# A nanobody against a Nocardia cupin protein

A phenylalanine on one of the target's strands sits at the heart of this site, ringed by aromatic side chains from the starting nanobody. The target is a cupin domain-containing protein from Nocardia, and the sequence may cover only one domain of it. Every structure and every gain or loss in binding described here is a computed prediction, untested by experiment.

Target sequence: MKENLMYLEPKQAKVIFPPDIFTGLGWIDFIYRGRELSQARLNTLLFSPGSRTAWHCIGLGQTLHVTEGSGLVVARDEFVIPVRTGDTVRISPGEEYWQGAMPDSFVSMLALWEGDEVVVGEHIPDAEYAAAVSVARRLPAG

Starting nanobody: QVQLVESGGGLVQVGGSLRLSCVVSGSIDNLFWMGWYRQAPGKRREMVADIWAEWDDNYAGSVKGRFTISRDNAKKTSYLQMNNVKPEDTGVYYCRLFWADPYWGQGTQVTVSS

Folding the sequences together gives this model.
């Protein structure tokens, strides 16, 4: 059978943030998943103000690119990176982190990741989120 | 809470057929990206098939043409139809609901005998 040279990938309806993995309201667009030898995954995340992921770890790492708005990416040991439109954060394999929107802004991110290894941990309580936001506001944006 | 329950595994003769089912329960709006993986003794878990949207299915080379993944959103169920099974298809089969990671099923054993 002869393979096509190019494909138009099917669109999916936006998925509302599953509460088991997220706090607050947001939406996911699935863009692409690799076939055959490719294990690339690409999606968007649109966070409403104050919303965020749980702690998680992606085995082969992840790249987050902010397409619009203001947010933060937080690793263990109080490592906080404030992010805004145009910023790119690369998370190394095996690192634990969470990301989300600032309390006064939406944030939209492209998420590129690989493979099948994902570990999800605890949600981020409001007090912990507020502490991270305070740290982010004292730092210059990237 | 989300749970996945596999069923339909068992003993099957070489060249035979078997249909696996994975029922999803819990607070999930839709089942847009589901997959099946398998693990043979001493080997890594490997992707067997996934389905993206209702019609965009993808297969490992070793099962293409023999296995078919499908999904029934009304029943919150994914199916893996295994035809013309081979000894190398022996292993524990897991279903996965992508985006509900780490929601894996507990697995169902498939054993292919001659």
């Amino acid at each position: 059978m002869k393979e096509n040279l190019m494909y138009l990938e099917p669109k999916q309806a936006k998925v509302i943030f599953p509460p088991d993995i997220f706090t607050g309201l947001g939406w996911i667009d699935f863009i692409y998943r690799g076939r055959e030898l490719s294990q690339a995954r690409l999606n968007t995340l649109l966070f409403s103000p104050g919303s965020r992921t749980a702690w998680h770890c992606i085995g082969l790492g992840q790249t987050l690119h902010v397409t619009e708005g203001s947010g933060l990416v937080v690793a263990r040991d109080e490592f906080v990176i404030p992010v805004r439109t145009g910023d790119t954060v690369r998370i190394s394999p095996g690192e634990e982190y969470w990301q989300g929107a600032m309390p006064d802004s939406f944030v939209s991110m492209l998420a590129l990741w690989e493979g099948d290894e994902v570990v999800v941990g605890e949600h981020i309580p409001d007090a912990e989120y507020a502490a991270a936001v305070s740290v982010a506001r004292r730092l210059p944006a990237g | 809470q989300v749970q996945l329950v596999e069923s339909g595994g068992g003993l099957v003769q070489v060249g035979g057929s078997l249909r696996l089912s994975c029922v999803v329960s819990g607070s999930i709006d839709n089942l847009f990206w589901m997959g099946w993986y398998r693990q043979a003794p001493g080997k890594r878990r490997e992707m067997v098939a996934d389905i993206w949207a209702e019609w965009d299915d993808n297969y490992a080379g070793s099962v293409k043409g023999r296995f078919t993944i499908s999904r029934d959103n009304a029943k919150k169920t994914s199916y893996l139809q295994m035809n013309n099974v081979k000894p190398e298809d022996t292993g524990v089969y897991y279903c996965r609901l992508f985006w509900a990671d780490p929601y894996w099923g507990q697995g169902t054993q498939v054993t292919v005998s001659s």

That phenylalanine is target Phe30. Numbering runs sequentially along each chain, with no antibody scheme. Substitutions are always in the binder, and the residues they contact belong to the target. Each variant is built on and compared with the working design, the best so far.

## The aromatic center and its charged rim

The first variant is Asp50→Gly/Trp52→Leu/Ala53→Pro/Arg96→Leu. Asp50 pairs with target Arg33, Trp52 covers Pro10 and the strand from Phe30 to Arg33, Ala53 grazes Gln12, and Arg96 pairs with Asp116. The set is predicted to be very harmful. No reliable pose emerges, plausibly because salt bridges and a broad aromatic contact go together.

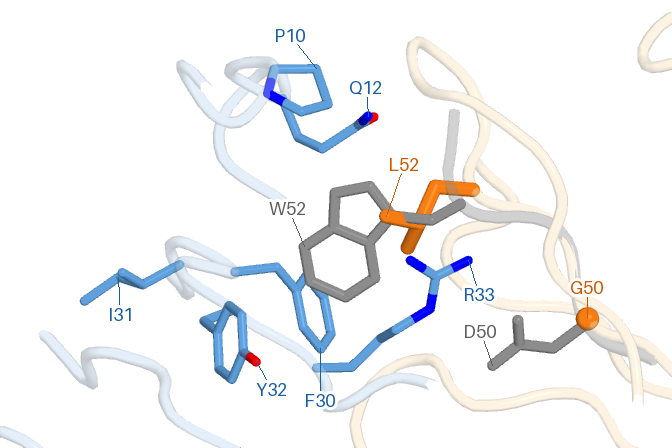
Trp52→Leu and Asp50→Gly overlaid on the earlier pose near target Phe30 and Arg33, with old side chains gray, new ones orange and target residues blue. Dashes in these pictures mark polar contacts in a single prediction; the discussion ignores those that don't recur across predictions.

In Trp33→Glu/Trp99→Glu/Pro102→Tyr/Tyr103→Met, both tryptophans start against target Phe30, with Trp33 also meeting Arg33 and Arg41, and Trp99 meeting Pro18. Pro102 brushes Val118, and Tyr103 hydrogen-bonds to Asp20. This is a far poorer predicted binder, with no dependable placement. A charge at binder position 99 may suit its nonpolar surroundings badly.

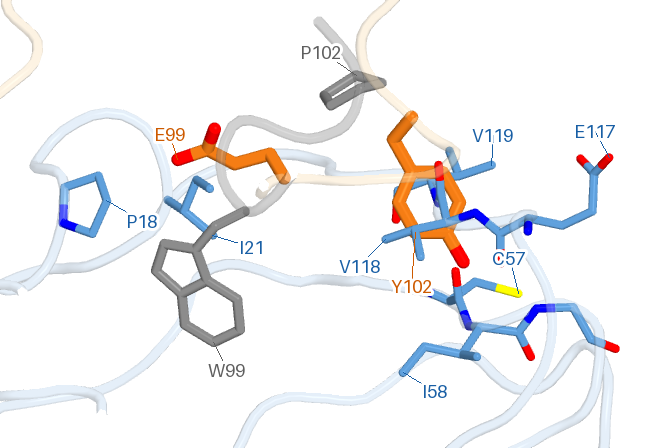
Trp99→Glu and Pro102→Tyr overlaid on the earlier pose near target Pro18 and Val118.

Next comes Phe32→Met/Ala53→Gly/Arg96→Phe/Asp101→Asn. Phe32 rests on target Gln12, Val15 and Phe30, Ala53 skims Gln12, Arg96 pairs with Asp116, and Asp101 lies against Val118. The modelled interaction gets much weaker and the pose is uncertain. Losing Arg96, as in the first variant, is one possible cause.

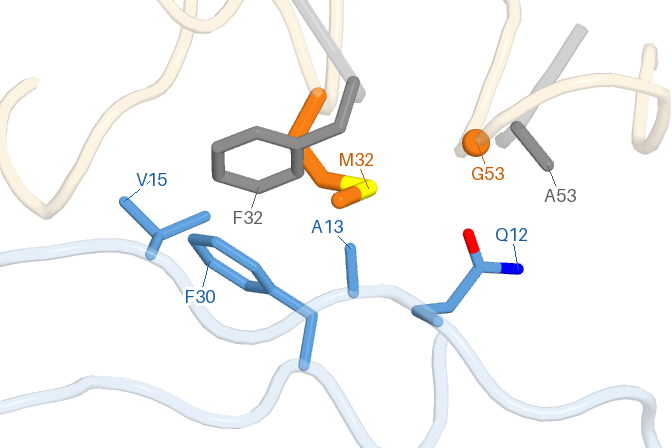
Phe32→Met and Ala53→Gly beside target Gln12, Val15 and Phe30.

Trp33→Asp/Phe98→Glu replaces the tryptophan lying against target Phe30, Arg33 and Arg41, and a phenylalanine that just reaches Asp116. The pair is predicted to be very harmful in this background. With no trustworthy pose, contacts cannot explain why, and the starting sequence remains the working design.

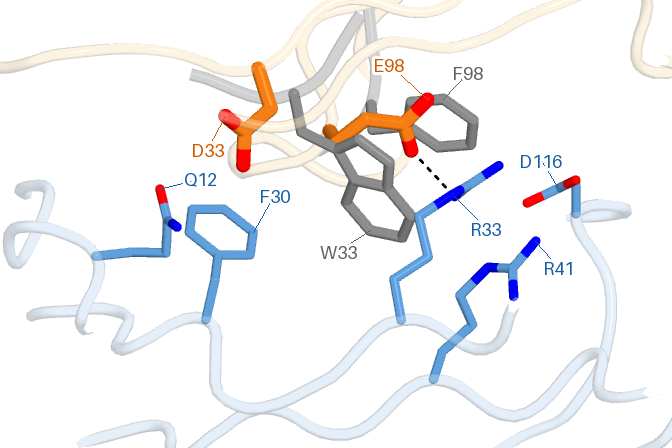
Trp33→Asp and Phe98→Glu near target Arg33, Arg41 and Asp116.

## CDR1 and CDR3 along the target's loops

Asp29→Asn/Phe32→Val/Phe98→Glu/Asp101→Arg alters light contacts from Asp29 to target Ile16 and from Phe98 to Asp116, along with those of Phe32 to Gln12, Val15 and Phe30 and of Asp101 to Val118. The result is a better predicted binder and becomes the working design.

Asn29 hydrogen-bonds to the backbone of target Lys14 and Ile16, while Val32 retains Gln12 and Phe30. Glu98 forms a salt bridge with Arg41, and Arg101 forms one with Asp20 while lying along Ile21 and Val118. Binder Tyr37 lets go of Asp116. Better charge matching and backbone recognition probably contribute, though no single substitution can be credited.

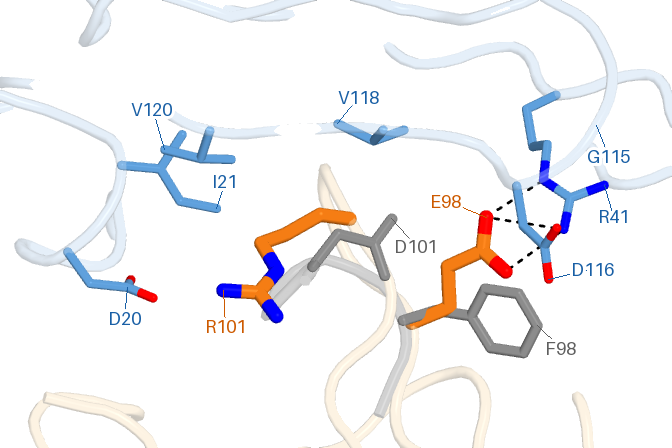
Asp101→Arg and Phe98→Glu among target Asp20, Ile21, Arg41 and Val118.

Asn30→Ser/Tyr103→Leu changes an asparagine that touches target Ala13 and bonds to the Lys14 backbone, and the tyrosine bonded to Asp20. The modelled interaction gets weaker. Ser30 only skims the loop, Leu103 finds no lasting partner, and the bridge from Glu98 to Arg41 disappears. Serine may be too short, and leucine has no hydroxyl to offer.

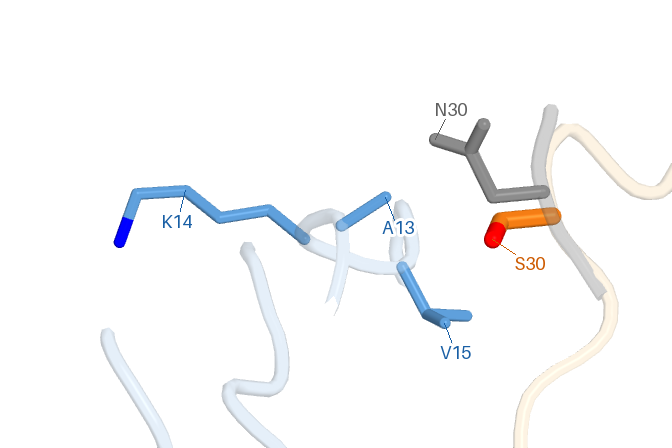
Asn30→Ser beside target Ala13, Lys14 and Val15.

In Trp33→Asp/Ala100→Tyr, the outgoing tryptophan lies against target Arg33 and Arg41, and the alanine against Phe22. The pair is predicted to be helpful and is carried forward.

Asp33 makes a salt bridge with target Arg33. Tyr100 reaches into a pocket lined by Ile21, Phe22, Leu45, His56 and Trp113, and hydrogen-bonds to His56. Filling space that alanine leaves empty is a likely benefit. Asp33 and Glu98, very harmful together earlier, now coexist in the working design, so their effect evidently depends on the surrounding sequence.

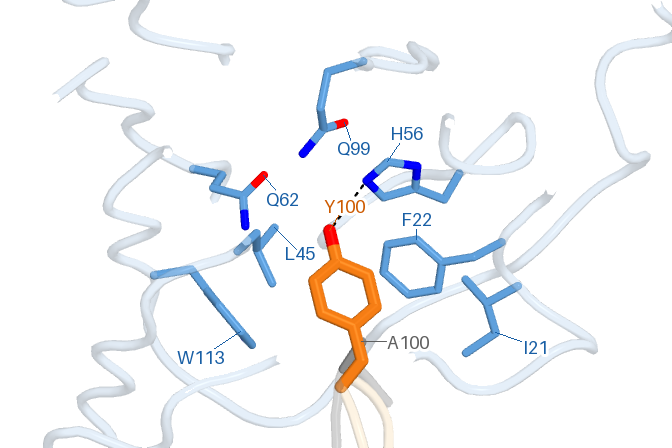
Ala100→Tyr among target Ile21, Phe22, Leu45, His56 and Trp113.

## The His56 pocket and the Arg33 strand

Asp56→Tyr/Tyr100→Phe acts on an aspartate that pairs with target Arg35, close to the like-charged Glu9, and on the pocket tyrosine bonded to His56. A far poorer predicted binder results. Tyr56 leans on Tyr7, Pro10 and Arg35 without the salt bridge. Phe100 keeps Ile21, Phe22 and His56 but loses the hydrogen bond, Leu45 and Trp113, suggesting that the hydroxyl helps seat the ring.

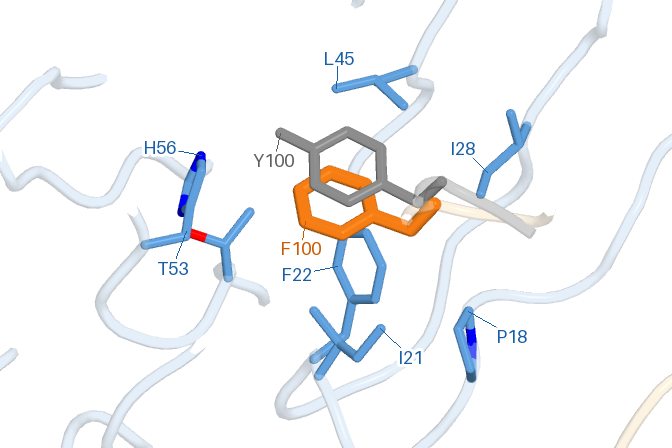
Tyr100→Phe near target Ile21, Phe22, Leu45 and His56.

With Ile28→Val/Tyr103→Thr, the residues replaced touch target Val15 and hydrogen-bond to Asp20, respectively. The modelled interaction weakens sharply, leaving no credible pose. Both replacements are shorter and may fail to reach those partners.

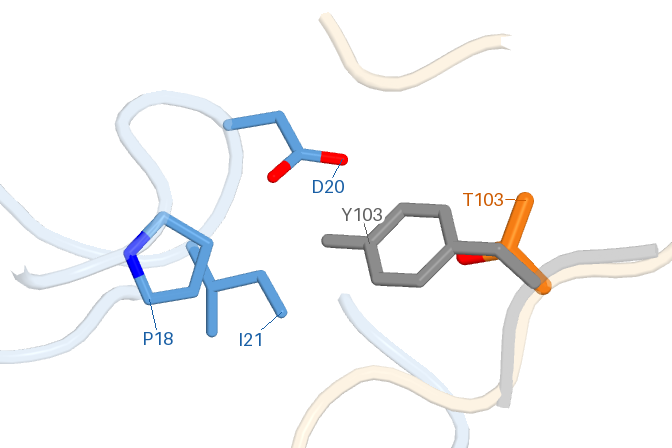
Tyr103→Thr overlaid on the earlier pose near target Pro18, Asp20 and Ile21.

Asp33→Tyr/Pro102→Val exchanges the aspartate paired with target Arg33 and a proline resting on Asp116. It is predicted to be harmful. Tyr33 still meets the arginine but cannot balance its charge, and Val102 hardly reaches Asp116. Binder Trp99 also slips from Phe17 and Pro19, so the cost may be spread across the interface.

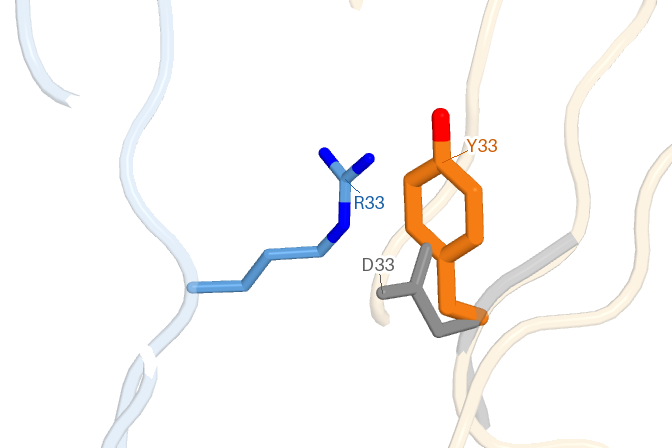
Asp33→Tyr beside target Arg33.

## The loop from Gln12 to Pro19

Asn29→Lys/Trp99→Tyr changes two residues that bond to this loop's backbone: Asn29 at target Lys14 and Ile16, and Trp99 at Ile16, where it spans Val15 through Pro19. The variant is a poorer predicted binder. Tyr99 keeps its bond and touches Val15, Pro18 and Phe30, whereas Lys29 makes no stable contact. The missing asparagine amide seems the likelier cause.

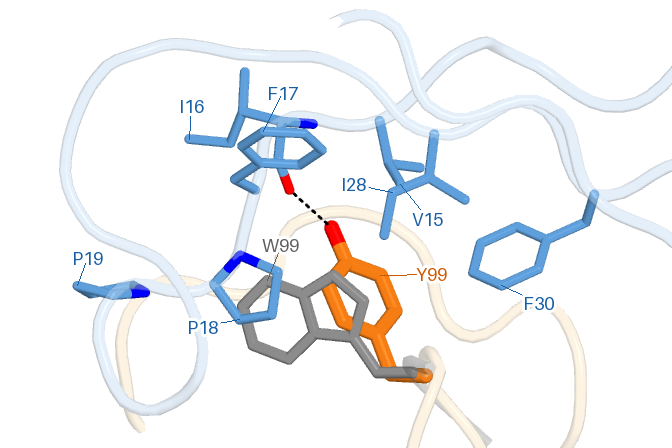
Trp99→Tyr beside target Val15 through Pro19 and Phe30.

In Asn29→Leu/Ile51→Trp, the same backbone-bonded asparagine changes along with an isoleucine that grazes target Arg33. The modelled interaction gets weaker. Leu29 only brushes Ile16, Trp51 finds no consistent partner, and binder Asn30 loses its bond to the Ala13 backbone. Leucine resembles asparagine in size, so polarity probably matters at position 29.

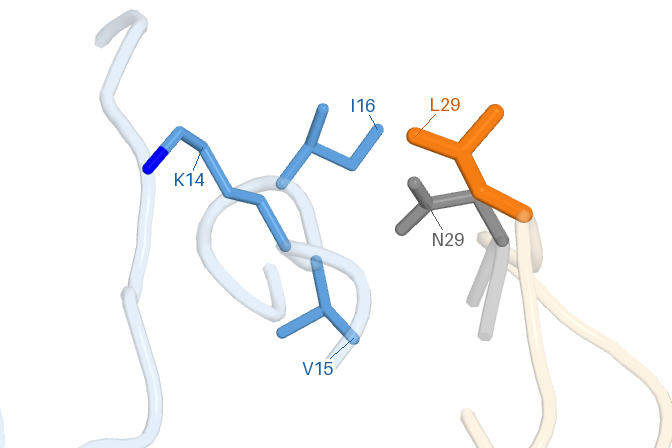
Asn29→Leu beside target Lys14, Val15 and Ile16.

## CDR2 and its CDR3 neighbors

Trp55→Ser/Tyr100→Phe replaces a ring lying on target Pro10 and the pocket residue bonded to His56. This combination is predicted to be harmful. Ser55 loses touch with the target, and Phe100 again gives up Leu45, Trp113 and the hydrogen bond. The repetition supports a role for the hydroxyl, although Phe100 never appears alone.

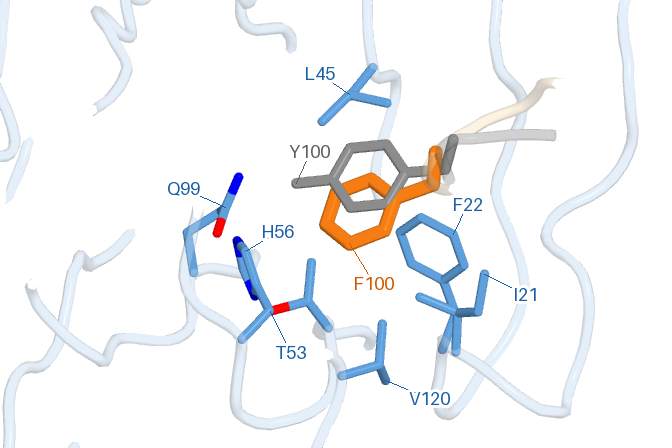
Tyr100→Phe near target Leu45, His56 and Gln99.

Ile28→Leu/Ala53→Gln starts from an isoleucine against target Val15 and an alanine just within reach of Gln12. The outcome is a much poorer predicted binder. Gln53 gains a hydrogen bond to Gln12, but Leu28 leaves Val15, and binder Asn30, Val32 and Trp52 each lose a contact. Isoleucine's particular shape may help position CDR1.

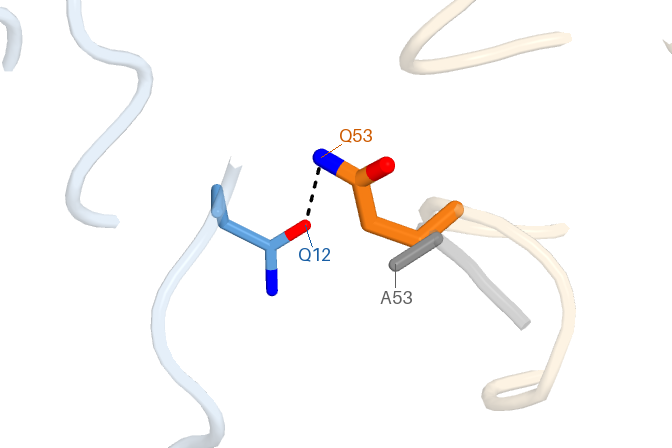
Ala53→Gln beside target Gln12.

Asn58→Tyr/Trp99→Ile changes a residue that skims target Arg35 and the tryptophan spanning Val15 through Pro19, bonded to the Ile16 backbone. The modelled interaction gets stronger, and this becomes the working design.

Tyr58 lies along target Arg35 and Glu36 and hydrogen-bonds to the latter. Ile99 fits against Val15, Pro18 and Phe30, while Tyr100 adds a hydrogen bond to target Gln99. A compact hydrophobic residue apparently suffices at binder position 99, even without the backbone bond, though the gain could come mainly from Tyr58.

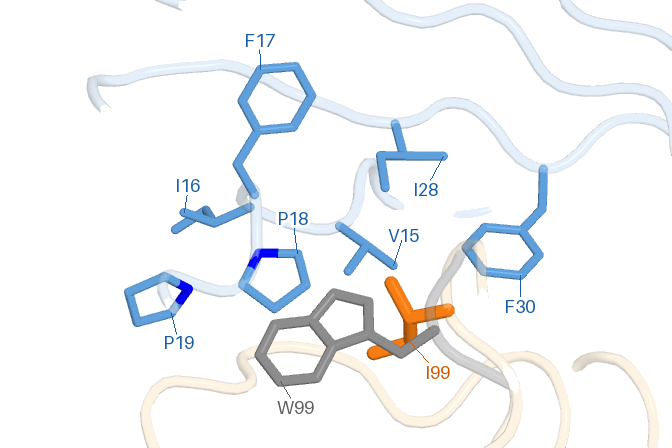
Trp99→Ile beside target Val15, Pro18 and Phe30.

## CDR3 between Asp20 and Arg41

In Ser27→Tyr/Ile99→Arg/Tyr100→His/Tyr103→Thr, Ser27 initially grazes target Pro19, and Ile99 covers Val15, Pro18 and Phe30. Tyr100 bonds to target His56, Gln62 and Gln99, and Tyr103 to Asp20. The set is predicted to be very harmful, and no convincing pose forms. Charge on the nonpolar patch and the loss of both tyrosines are plausible causes.

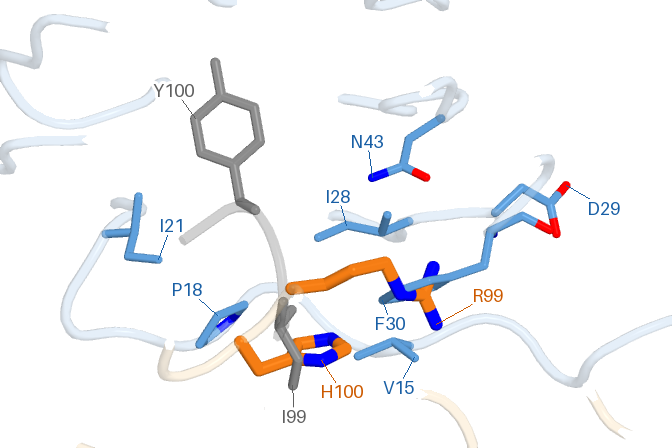
Tyr100→His and Ile99→Arg overlaid on the earlier pose near target Pro18, Ile21 and Phe30.

Asn29→Thr/Glu98→His alters the asparagine bonded to the backbone of target Lys14 and Ile16, and the glutamate paired with Arg41. The modelled interaction gets far weaker. Thr29 touches Ile16 without the backbone bonds. His98 hydrogen-bonds to Arg41 and the Asp116 backbone, and binder Asp33 picks up a bridge to Arg41, but binder Arg96 now sits near target Arg33. Lost anchoring and that repulsion may outweigh the new contacts.

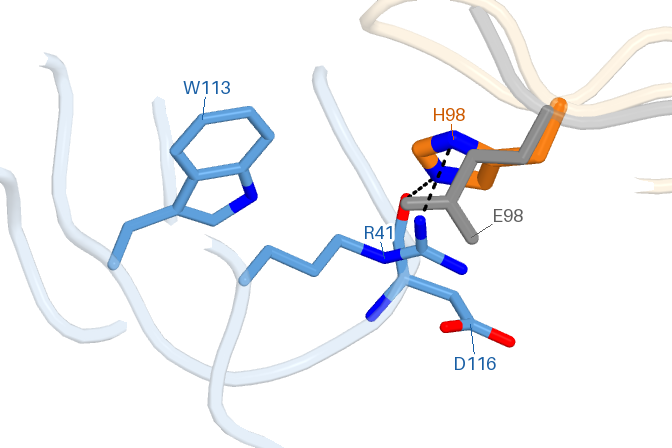
Glu98→His near target Arg41, Trp113 and Asp116.

Ser27→Val/Trp52→Gly/Tyr100→Pro/Tyr103→Phe involves the serine near target Pro19, the tryptophan covering Phe30 through Arg33, the tyrosine in the His56 pocket, and the tyrosine bonded to Asp20. It is a far poorer predicted binder. Val27 meets Pro19, and Phe103 touches Asp20 and Ile21 without a hydrogen bond. Gly52 abandons the strand and Pro100 reaches only target Phe22 and Ile28, so the loss of two large anchors probably dominates.

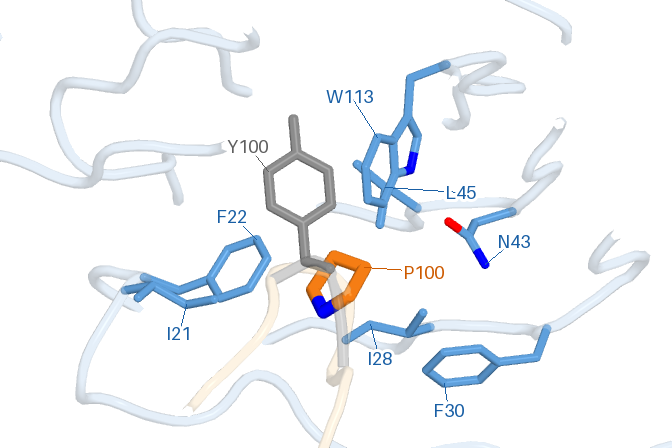
Tyr100→Pro near target Phe22, Ile28, Leu45 and Trp113.

## The whole interface

The best design carries Asp29→Asn/Phe32→Val/Trp33→Asp/Asn58→Tyr/Phe98→Glu/Trp99→Ile/Ala100→Tyr/Asp101→Arg. It is a far better predicted binder than the starting nanobody, and its interface is modelled with confidence.

Final sequence: QVQLVESGGGLVQVGGSLRLSCVVSGSINNLVDMGWYRQAPGKRREMVADIWAEWDDYYAGSVKGRFTISRDNAKKTSYLQMNNVKPEDTGVYYCRLEIYRPYWGQGTQVTVSS

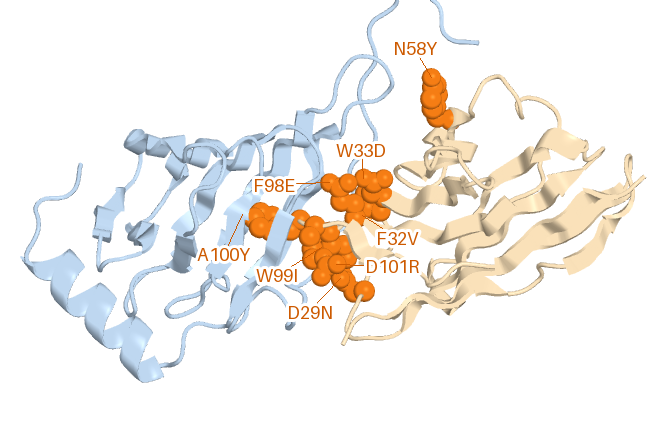
The final complex, with the target pale blue, the binder pale orange and side chains that differ from the start as orange spheres.

Because substitutions always come in groups, preferences at single positions are inferences. At the center, the predictions favor binder Trp52 across target Phe30 to Arg33, with compact hydrophobic Val32 and Ile99 against Phe30. They favor tyrosine at position 100, its ring against target Leu45 and Trp113 and its hydroxyl available to His56, Gln62 and Gln99.

Around the rim, they favor acids at binder positions 33, 50, 56 and 98, facing target Arg33, Arg35 and Arg41, and Arg96 opposite Asp116. Asn29 and Asn30 supply amides for the target's loop backbone, while Tyr58 and Tyr103 bond to Glu36 and Asp20. Arg101 ends up against Ile21, Val118 and Val120, without its earlier salt bridge.

The predictions argue against charge at binder position 99, shrinking Trp52, reshaping Ile28, replacing Asn29 or Arg96, and removing the hydroxyls of Tyr100 and Tyr103. In these models, a new contact at the edge rarely pays for a lost anchor.